# Mutating a nanobody against a TNase-like domain-containing protein

The target was a TNase-like domain-containing protein from Bacillaceae.

Target sequence: MQPYFYNAECIGVTDGDTCTVKIDVGFGFSTIQKLRFLGVNTPERHVEGYEEATQFTEDKILNKEIIINTHKKDAFGRWLADIYYKEDDAYRSLNEDLLTNELAVVYK

Starting nanobody, numbered sequentially along the chain: QVQLQESGGGLVQAGGSLRLSCAASGRISSNAIFGWFRQAPGKEREFVAAIRLADGSTNYADSVKGRFTISRDNAKNTVYLQMNSLKPEDTAVYYCAALLFPRPLQPQKYWGQGTQVTVSS

The predicted pose of the binder on its target:
């Protein structure tokens, strides 16, 4: 098992590439963390496409249990992360789905 | 390396009380979480109670709520389990455990060797 994978619940979506999750750390305790989706950039508020990307992310993960792979914190205190959600008995990468649905551009 | 040492186990009559202690040695960060688990003969180890050292918040198994109290003494790196209104069903080896966070979000679990609690009817 990779040590950076966590079961989490998405408890808020800020925009298409940013959310807030609740992570179970054991013994009945959890931590609330902000995530920035690794490798993708969705439109910011006031930019064309913002609402579509935000709605897509909300539809897939808001108020649902997800699997996350965290890397490092950015300058704003958000964890850079890969997001995996369950659909049709399989896990899908939200990071990749945002790109393939043309809701995000690659961000390095 | 962290080591956990339990003490305070023993024989007690039903309805009685007992206080377990768990002393930790080694580097303990303020965000550590300590807990108690128990294992009766022939059964799987089960969660009893936990406390977060930073703010003192606690969690309890339903079977012990209202009877057991977990507490901390951060100056001594020690966690306590006050067990009141003991029942024969509470008979088990009680294990102290700790979750330490050498990296954020990545807990590492440590176990003590256990202390026997026996509740006679």
């Amino acid at each position: 098992m990779q040590p950076y994978f966590y079961n989490a619940e998405c408890i808020g979506v800020t925009d298409g590439d940013t959310c807030t999750v609740k992570i179970d750390v054991g013994f009945g305790f959890s931590t609330i963390q902000k995530l920035r989706f690794l490798g993708v950039n969705t439109p910011e508020r006031h930019v064309e496409g913002y609402e579509e990307a935000t709605q897509f992310t909300e539809d897939k993960i808001l108020n649902k249990e997800i699997i996350i792979n965290t890397h490092k914190k950015d300058a704003f205190g958000r964890w850079l992360a890969d997001i995996y959600y369950k659909e049709d008995d399989a896990y899908r990468s939200l990071n990749e789905d945002l790109l393939t649905n043309e809701l995000a551009v690659v961000y390095k | 390396q962290v080591q956990l040492q339990e003490s305070g186990g023993g024989l007690v009559q039903a309805g009685g009380s007992l206080r377990l202690s768990c002393a930790a040695s080694g580097r303990i960060s303020s965000n550590a979480i300590f807990g108690w688990f128990r294992q009766a003969p022939g059964k799987e180890r089960e969660f009893v109670a936990a406390i977060r050292l930073a703010d003192g918040s606690t969690n309890y198994a339903d079977s012990v709520k209202g009877r057991f109290t977990i507490s901390r003494d951060n100056a001594k790196n020690t966690v306590y389990l006050q067990m009141n209104s003991l029942k024969p069903e509470d008979t088990a080896v009680y294990y102290c455990a700790a979750l330490l966070f050498p990296r954020p979000l990545q807990p590492q679990k440590y176990w003590g060797q256990g202390t026997q609690v026996t509740v006679s009817s």

All structures and binding effects here were computed, and would need confirming by experiment.

## Arg52→Gly, Ser57→Asp, Leu99→Ile, Arg103→Ala

In the binder's CDR2, Arg52 rested on target Phe29, which Ser57 grazed. In CDR3, Leu99 lay against target Gly26 and Phe27, and Arg103 brushed target Tyr4.

With these mutations, binding was predicted to be far poorer than for the starting design, which remained the current lead. No reliable pose emerged. Removing the long side chain beside Phe29 may have contributed.

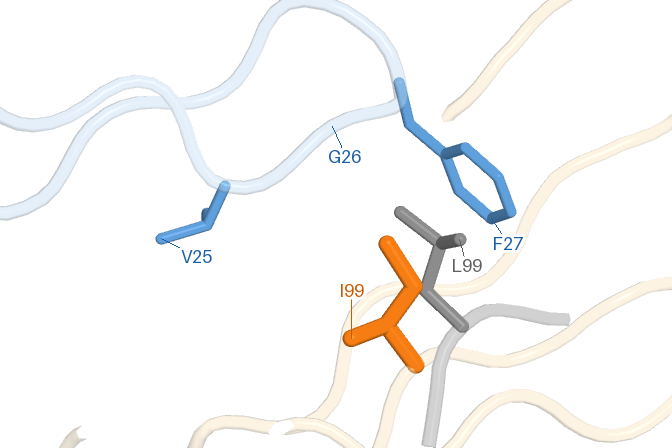
Leu99→Ile near target Val25, Gly26 and Phe27, with the old side chain gray, the new one orange and target residues blue. In every panel, a dashed line is a polar contact in that particular model; the discussion ignores those that don't recur across predictions.

## Gln106→Leu, Pro107→Arg

In CDR3, Gln106 lay against target Tyr4, while Pro107 scarcely reached target Val25.

The pair was predicted to enhance affinity, and this candidate became the current lead. Leu106 contacted target Pro3 and Tyr4. Arg107 lay against target Tyr6 and Val25 and hydrogen-bonded to the Val25 backbone. Binder Leu105 traded target Gln33 for Thr70. Leucine probably suited the nonpolar rings, while arginine supplied reach and a hydrogen-bond donor that proline lacked.

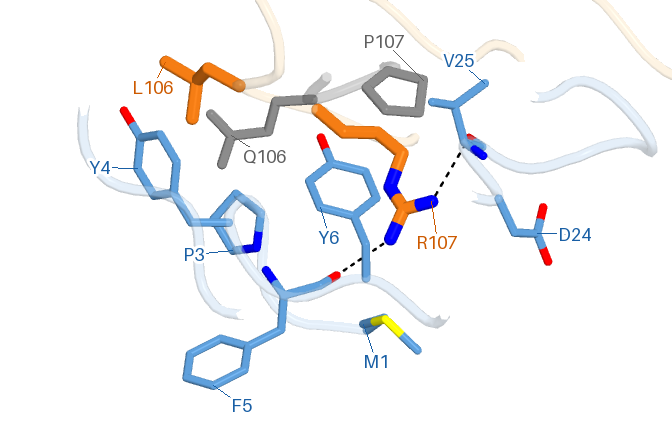
Gln106→Leu and Pro107→Arg near target Pro3, Tyr4, Tyr6 and Val25.

## Ala50→Phe, Asn59→Leu, Leu99→Gln, Leu106→Ile

Ala50 of CDR2 and Leu99 both touched target Phe27. Asn59, also in CDR2, hydrogen-bonded to the target backbone at Phe27 and Gly28, and Leu106 covered target Pro3 and Tyr4.

This candidate was expected to fall far short of the current lead in binding. Its pose changed: Phe50 met target Val25, Leu59 moved to target Thr31 and Trp79, and Ile106 had no stable contact. Gln99 still touched Phe27 and bonded to the Val25 backbone. Added bulk and the loss of asparagine's hydrogen bonds plausibly dislodged the target loop.

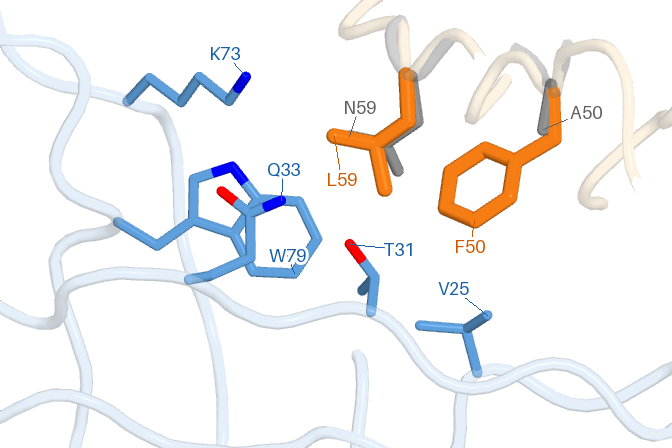
Ala50→Phe and Asn59→Leu near target Val25, Thr31 and Trp79, with the old binder overlaid on the new pose.

## Phe101→Leu, Leu105→Pro

In CDR3, Phe101 touched target Val25. Leu105 contacted target Tyr6, Thr70 and Trp79, and its backbone hydrogen-bonded to Tyr6.

Set against the current lead, this candidate was modelled as a much weaker binder. Leu101 retained Val25, but Pro105 kept only its packing against Tyr6. New contacts from binder Ala50 and Arg52 to target Phe29 and Ser30 apparently did not compensate. Proline's compact ring probably could not fill leucine's place.

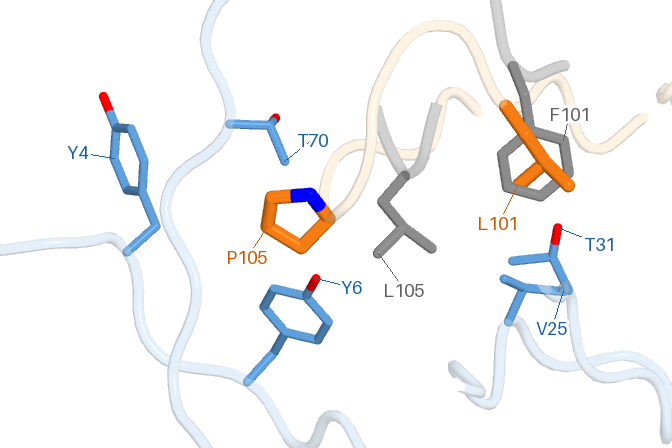
Phe101→Leu and Leu105→Pro near target Tyr6, Val25 and Thr70, with the old binder overlaid on the new pose.

## Ile51→Leu, Leu105→Ser

Ile51 of CDR2 only grazed target Phe29, whereas Leu105 sat among target Tyr6, Thr70 and Trp79.

In the model, these mutations made the binder far less sticky toward the target. Leu51 remained peripheral. Ser105 touched target Thr70 and His71 but neither aromatic ring, and binder Leu106 lost target Tyr4. Serine was probably too small and polar for this site.

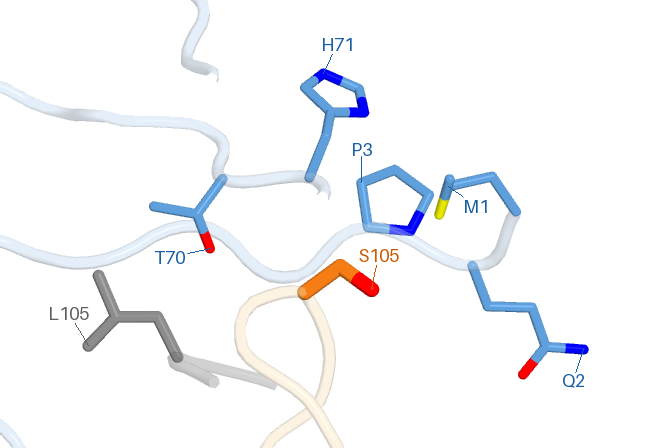
Leu105→Ser near target Thr70 and His71, with the old binder overlaid on the new pose.

## Ile51→Trp, Ser57→Thr, Ala98→Phe, Leu99→Phe

Ile51 and Ser57 skimmed target Phe29. In CDR3, Ala98 brushed target Phe27, and Leu99 pressed against Gly26 and Phe27.

With these substitutions, binding was likely to be far poorer, and no dependable pose was found. The added aromatic rings may have crowded the target loop or disturbed the nanobody's own packing.

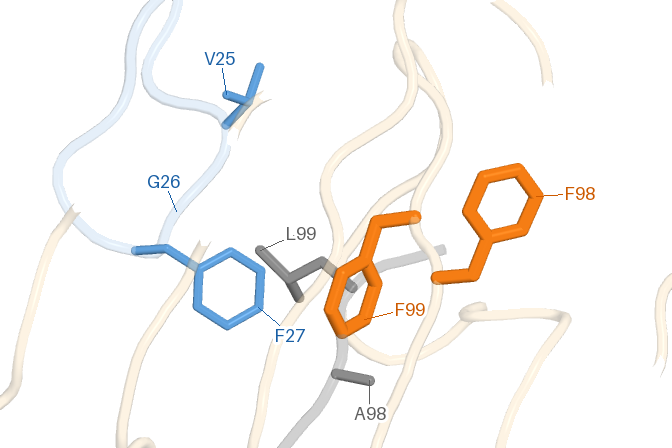
Ala98→Phe and Leu99→Phe near target Val25, Gly26 and Phe27.

## Phe34→Ala, Ala50→Ser, Arg52→Lys, Leu99→Ile

Phe34 of CDR1 made slight contact with target Phe27, against which Ala50 and Leu99 rested. Arg52 lay on target Phe29.

The set was predicted to reduce affinity and was not kept. The mutated positions retained their contacts, and Ser50 added a hydrogen bond to the Phe27 backbone. However, binder Asn59 lost target Phe29, and binder Arg107 lost its bond to target Val25. Small shape changes may have loosened the fit elsewhere.

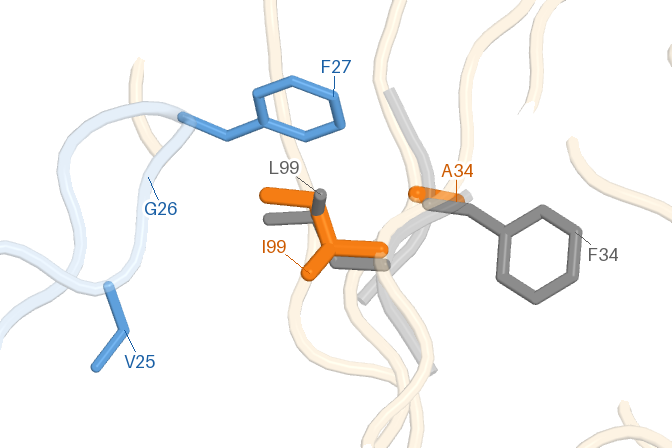
Phe34→Ala and Leu99→Ile near target Val25, Gly26 and Phe27.

## Leu105→Arg, Arg107→Gln

Both original residues touched target Tyr6. Leu105 also reached target Thr70 and Trp79, and Arg107 bonded to the backbone of target Val25.

The candidate was expected to trail the current lead by a wide margin, and it had no convincing pose. A charge was probably unwelcome in leucine's largely nonpolar site, and the shorter glutamine may not have reached Val25.

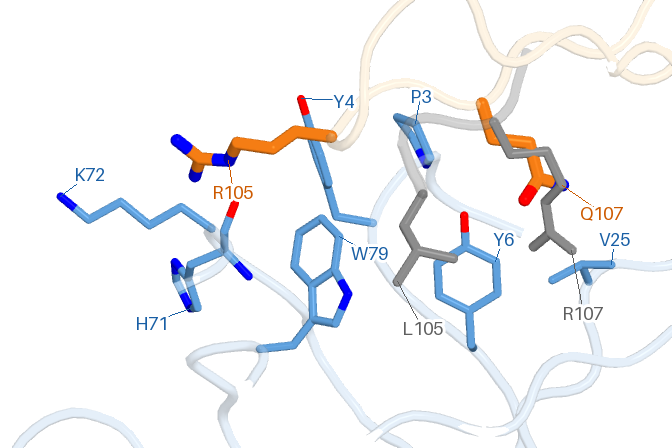
Leu105→Arg and Arg107→Gln near target Tyr6, Val25 and Trp79, overlaid on the earlier pose.

## Gly35→Ser, Thr58→Ile, Leu99→Arg, Arg107→Lys

Gly35 of CDR1 and Thr58 of CDR2 skirted target Phe27 and Phe29, respectively. Leu99 covered target Gly26 and Phe27, and Arg107 contacted target Tyr6 and Val25.

Compared with the current lead, this was a far weaker predicted binder, with no trustworthy pose. Placing a charge against Phe27 was one possible cause, although the mutations' effects could not be separated.

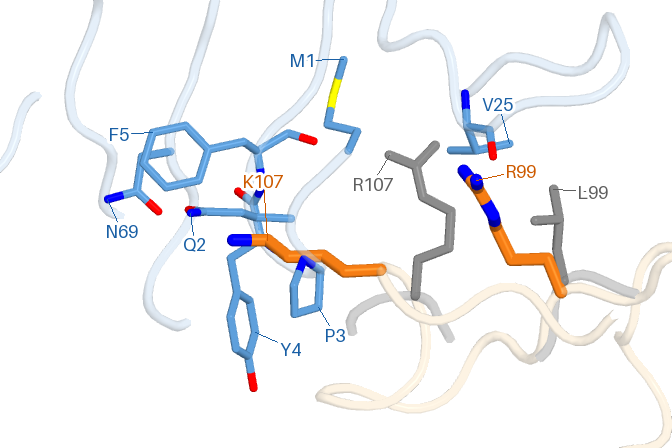
Leu99→Arg and Arg107→Lys with target Pro3, Tyr4 and Val25, overlaid on the earlier pose.

## Ala54→Ser, Leu100→Asn, Arg103→Glu, Lys109→Glu

In the current lead, neither Ala54 in CDR2 nor the three CDR3 residues made lasting contact with the target.

These mutations made the binder stickier in the model, and the candidate became the current lead. Glu103 formed a salt bridge with target Lys73 and lay against target Trp79, while the other new residues stayed off the interface. Binder Leu105 regained target Gln33, and Leu106 reached Trp79. Charge pairing with Lys73 was the likeliest explanation, though Glu103 was not tested alone.

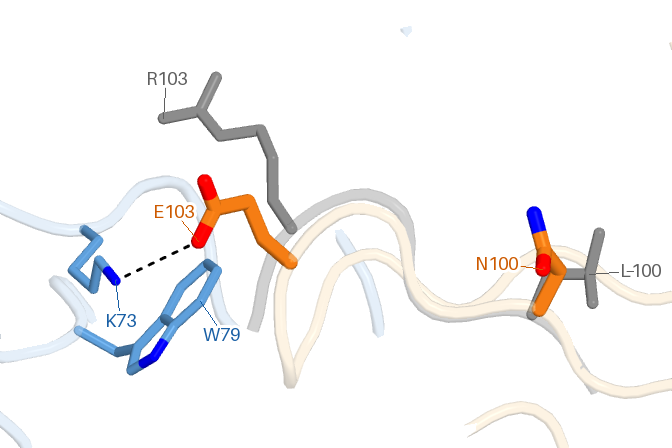
Leu100→Asn and Arg103→Glu with target Lys73 and Trp79, with the old binder overlaid on the new pose.

## Ile33→Pro, Arg52→Lys

Ile33 of CDR1 touched target Phe27 and Phe29, and Arg52 also rested on Phe29.

Binding was predicted to be much poorer than for the current lead. Both replacements kept the same partners, so the contacts did not explain the drop.

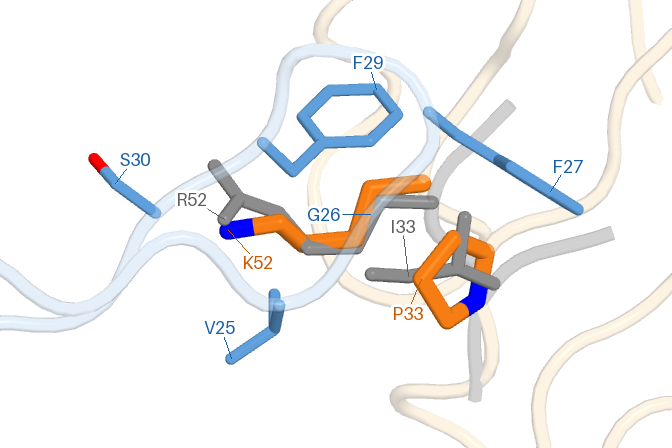
Ile33→Pro and Arg52→Lys near target Phe27 and Phe29.

## Arg52→Met, Asn59→Gln, Leu99→Tyr, Glu103→Trp

Arg52, Asn59 and Leu99 held the target stretch from Gly26 to Phe29, while Glu103 paired with target Lys73.

The combination was computed to reduce affinity sharply and yielded no reliable pose. Tryptophan could not form the salt bridge, and glutamine's extra length may have misplaced the amide that bonded to the target backbone.

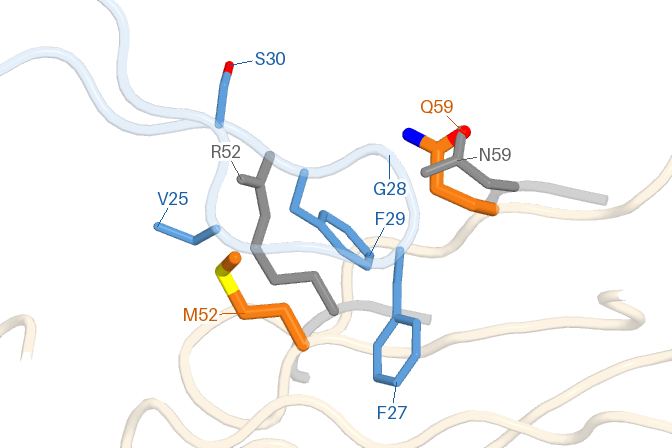
Arg52→Met and Asn59→Gln near target Phe27, Gly28 and Phe29.

## Glu103→Arg, Arg107→Pro

These mutations restored two starting residues. Glu103 had engaged target Lys73 and Trp79, and Arg107 had contacted target Tyr6 and the Val25 backbone.

The candidate was expected to bind far less well than the current lead. Arg103 turned to hydrogen-bond with target Tyr4, and Pro107 hardly touched Val25. Binder Leu105 lost target Thr70, and Leu106 lost Trp79. Losing both polar anchors probably let CDR3 shift.

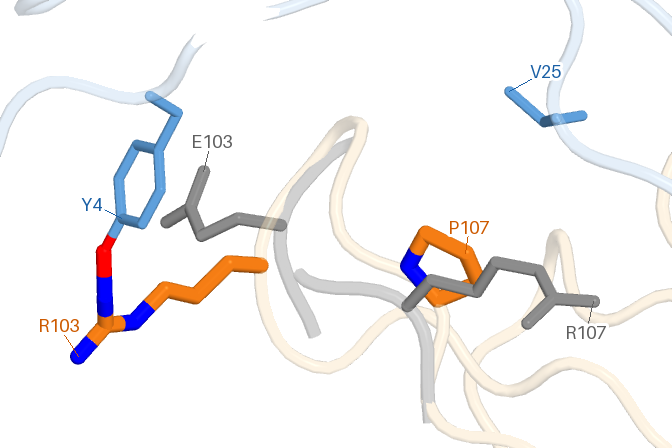
Glu103→Arg and Arg107→Pro near target Tyr4 and Val25, with the old binder overlaid on the new pose.

## Arg52→Lys, Ser57→Pro, Ala98→Asp, Glu103→Thr

Arg52 rested on target Phe29, Ser57 and Ala98 grazed target Phe29 and Phe27 respectively, and Glu103 paired with target Lys73.

Beside the current lead, this was a much weaker modelled binder, lacking a credible pose. Threonine offered Lys73 no countercharge, and aspartate may have been costly near the nonpolar Phe27.

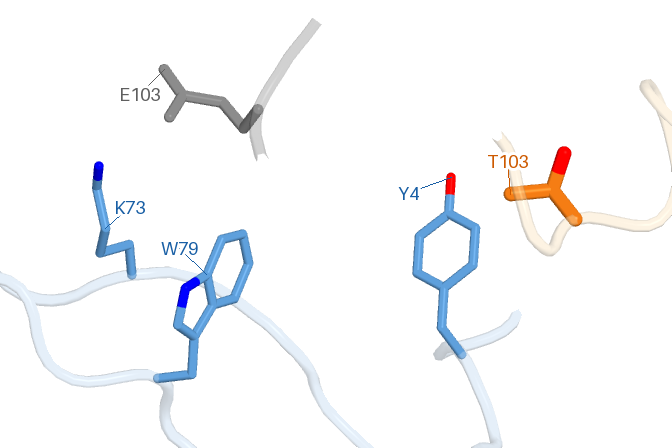
Glu103→Thr near target Tyr4, Lys73 and Trp79, overlaid on the earlier pose.

## Gly35→Ile, Leu99→Arg, Pro104→Val, Leu105→Tyr

Gly35 bordered target Phe27, and Leu99 pressed on it. Pro104 of CDR3 touched target Trp79, while Leu105 nestled among target Tyr6, Ile23, Gln33, Thr70 and Trp79.

The mutations were predicted to leave the binder far less sticky, and no pose could be assigned with confidence. Larger side chains may have overfilled both contact patches.

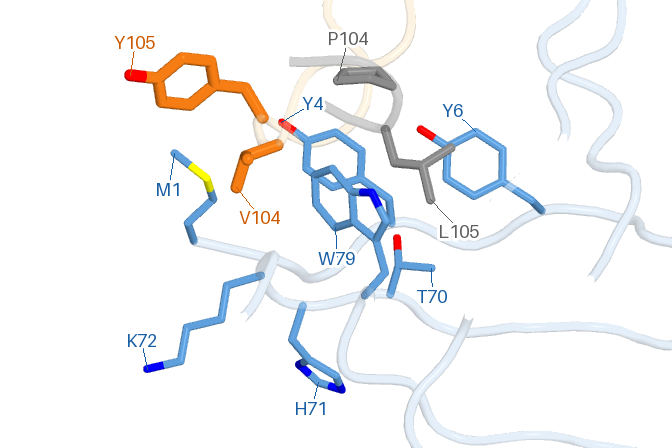
Pro104→Val and Leu105→Tyr near target Tyr6, Thr70 and Trp79, overlaid on the earlier pose.

## Ile33→Leu, Gly35→Tyr, Leu105→Ile, Arg107→Pro

Ile33 contacted target Phe27 and Phe29, with Gly35 just brushing Phe27. Leu105 and Arg107 both lay against target Tyr6, and Arg107 bonded to target Val25.

With these changes, binding was likely to be far poorer, again without a dependable pose. Tyrosine may have crowded Phe27, and proline could not donate arginine's hydrogen bond. Any effect of the subtler leucine and isoleucine swaps was obscured.

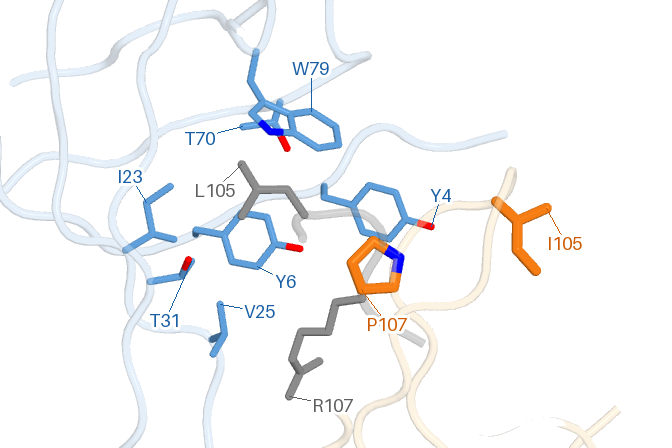
Leu105→Ile and Arg107→Pro near target Tyr6, Ile23, Val25 and Trp79, overlaid on the earlier pose.

## The final design and the target's preferences

The best design carried Ala54→Ser, Leu100→Asn, Arg103→Glu, Gln106→Leu, Pro107→Arg and Lys109→Glu. It was predicted to bind far better than the starting nanobody, with moderate confidence in the modelled interface.

Final sequence: QVQLQESGGGLVQAGGSLRLSCAASGRISSNAIFGWFRQAPGKEREFVAAIRLSDGSTNYADSVKGRFTISRDNAKNTVYLQMNSLKPEDTAVYYCAALNFPEPLLRQEYWGQGTQVTVSS

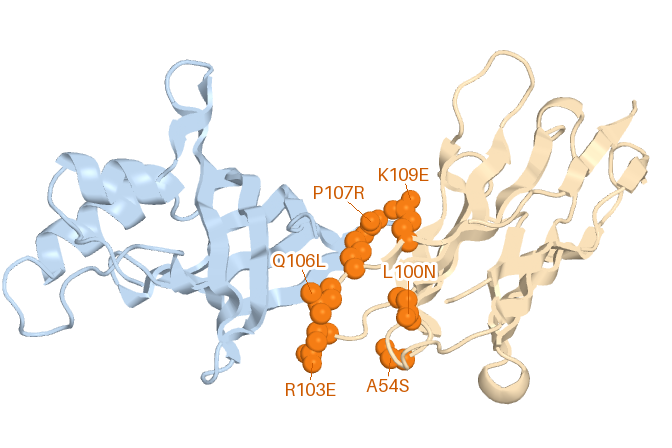
The final complex, with the target pale blue, the binder pale orange and side chains that differ from the start as orange spheres.

Because mutations always came in groups, preferences at single positions remained inferences. Around target Phe27, the predictions favored a nonpolar cradle of binder Ile33, Phe47, Phe37, Ala50, Ala97 and Leu99. They also favored keeping binder Arg52 against target Phe29, and the short amide of Asn59 on the target loop's backbone.

On the target's strands, the predictions favored binder Phe101 against Val25 and leucines at binder positions 105 and 106 against Tyr6, Tyr4 and Trp79, supported by Pro104. An acidic side chain at binder position 103 complemented target Lys73, and a long hydrogen-bond donor, Arg107, reached the target's Val25 backbone. They argued against adding bulk or charge around target Phe27, replacing binder Leu105, or giving up the polar anchors at binder positions 59, 103 and 107.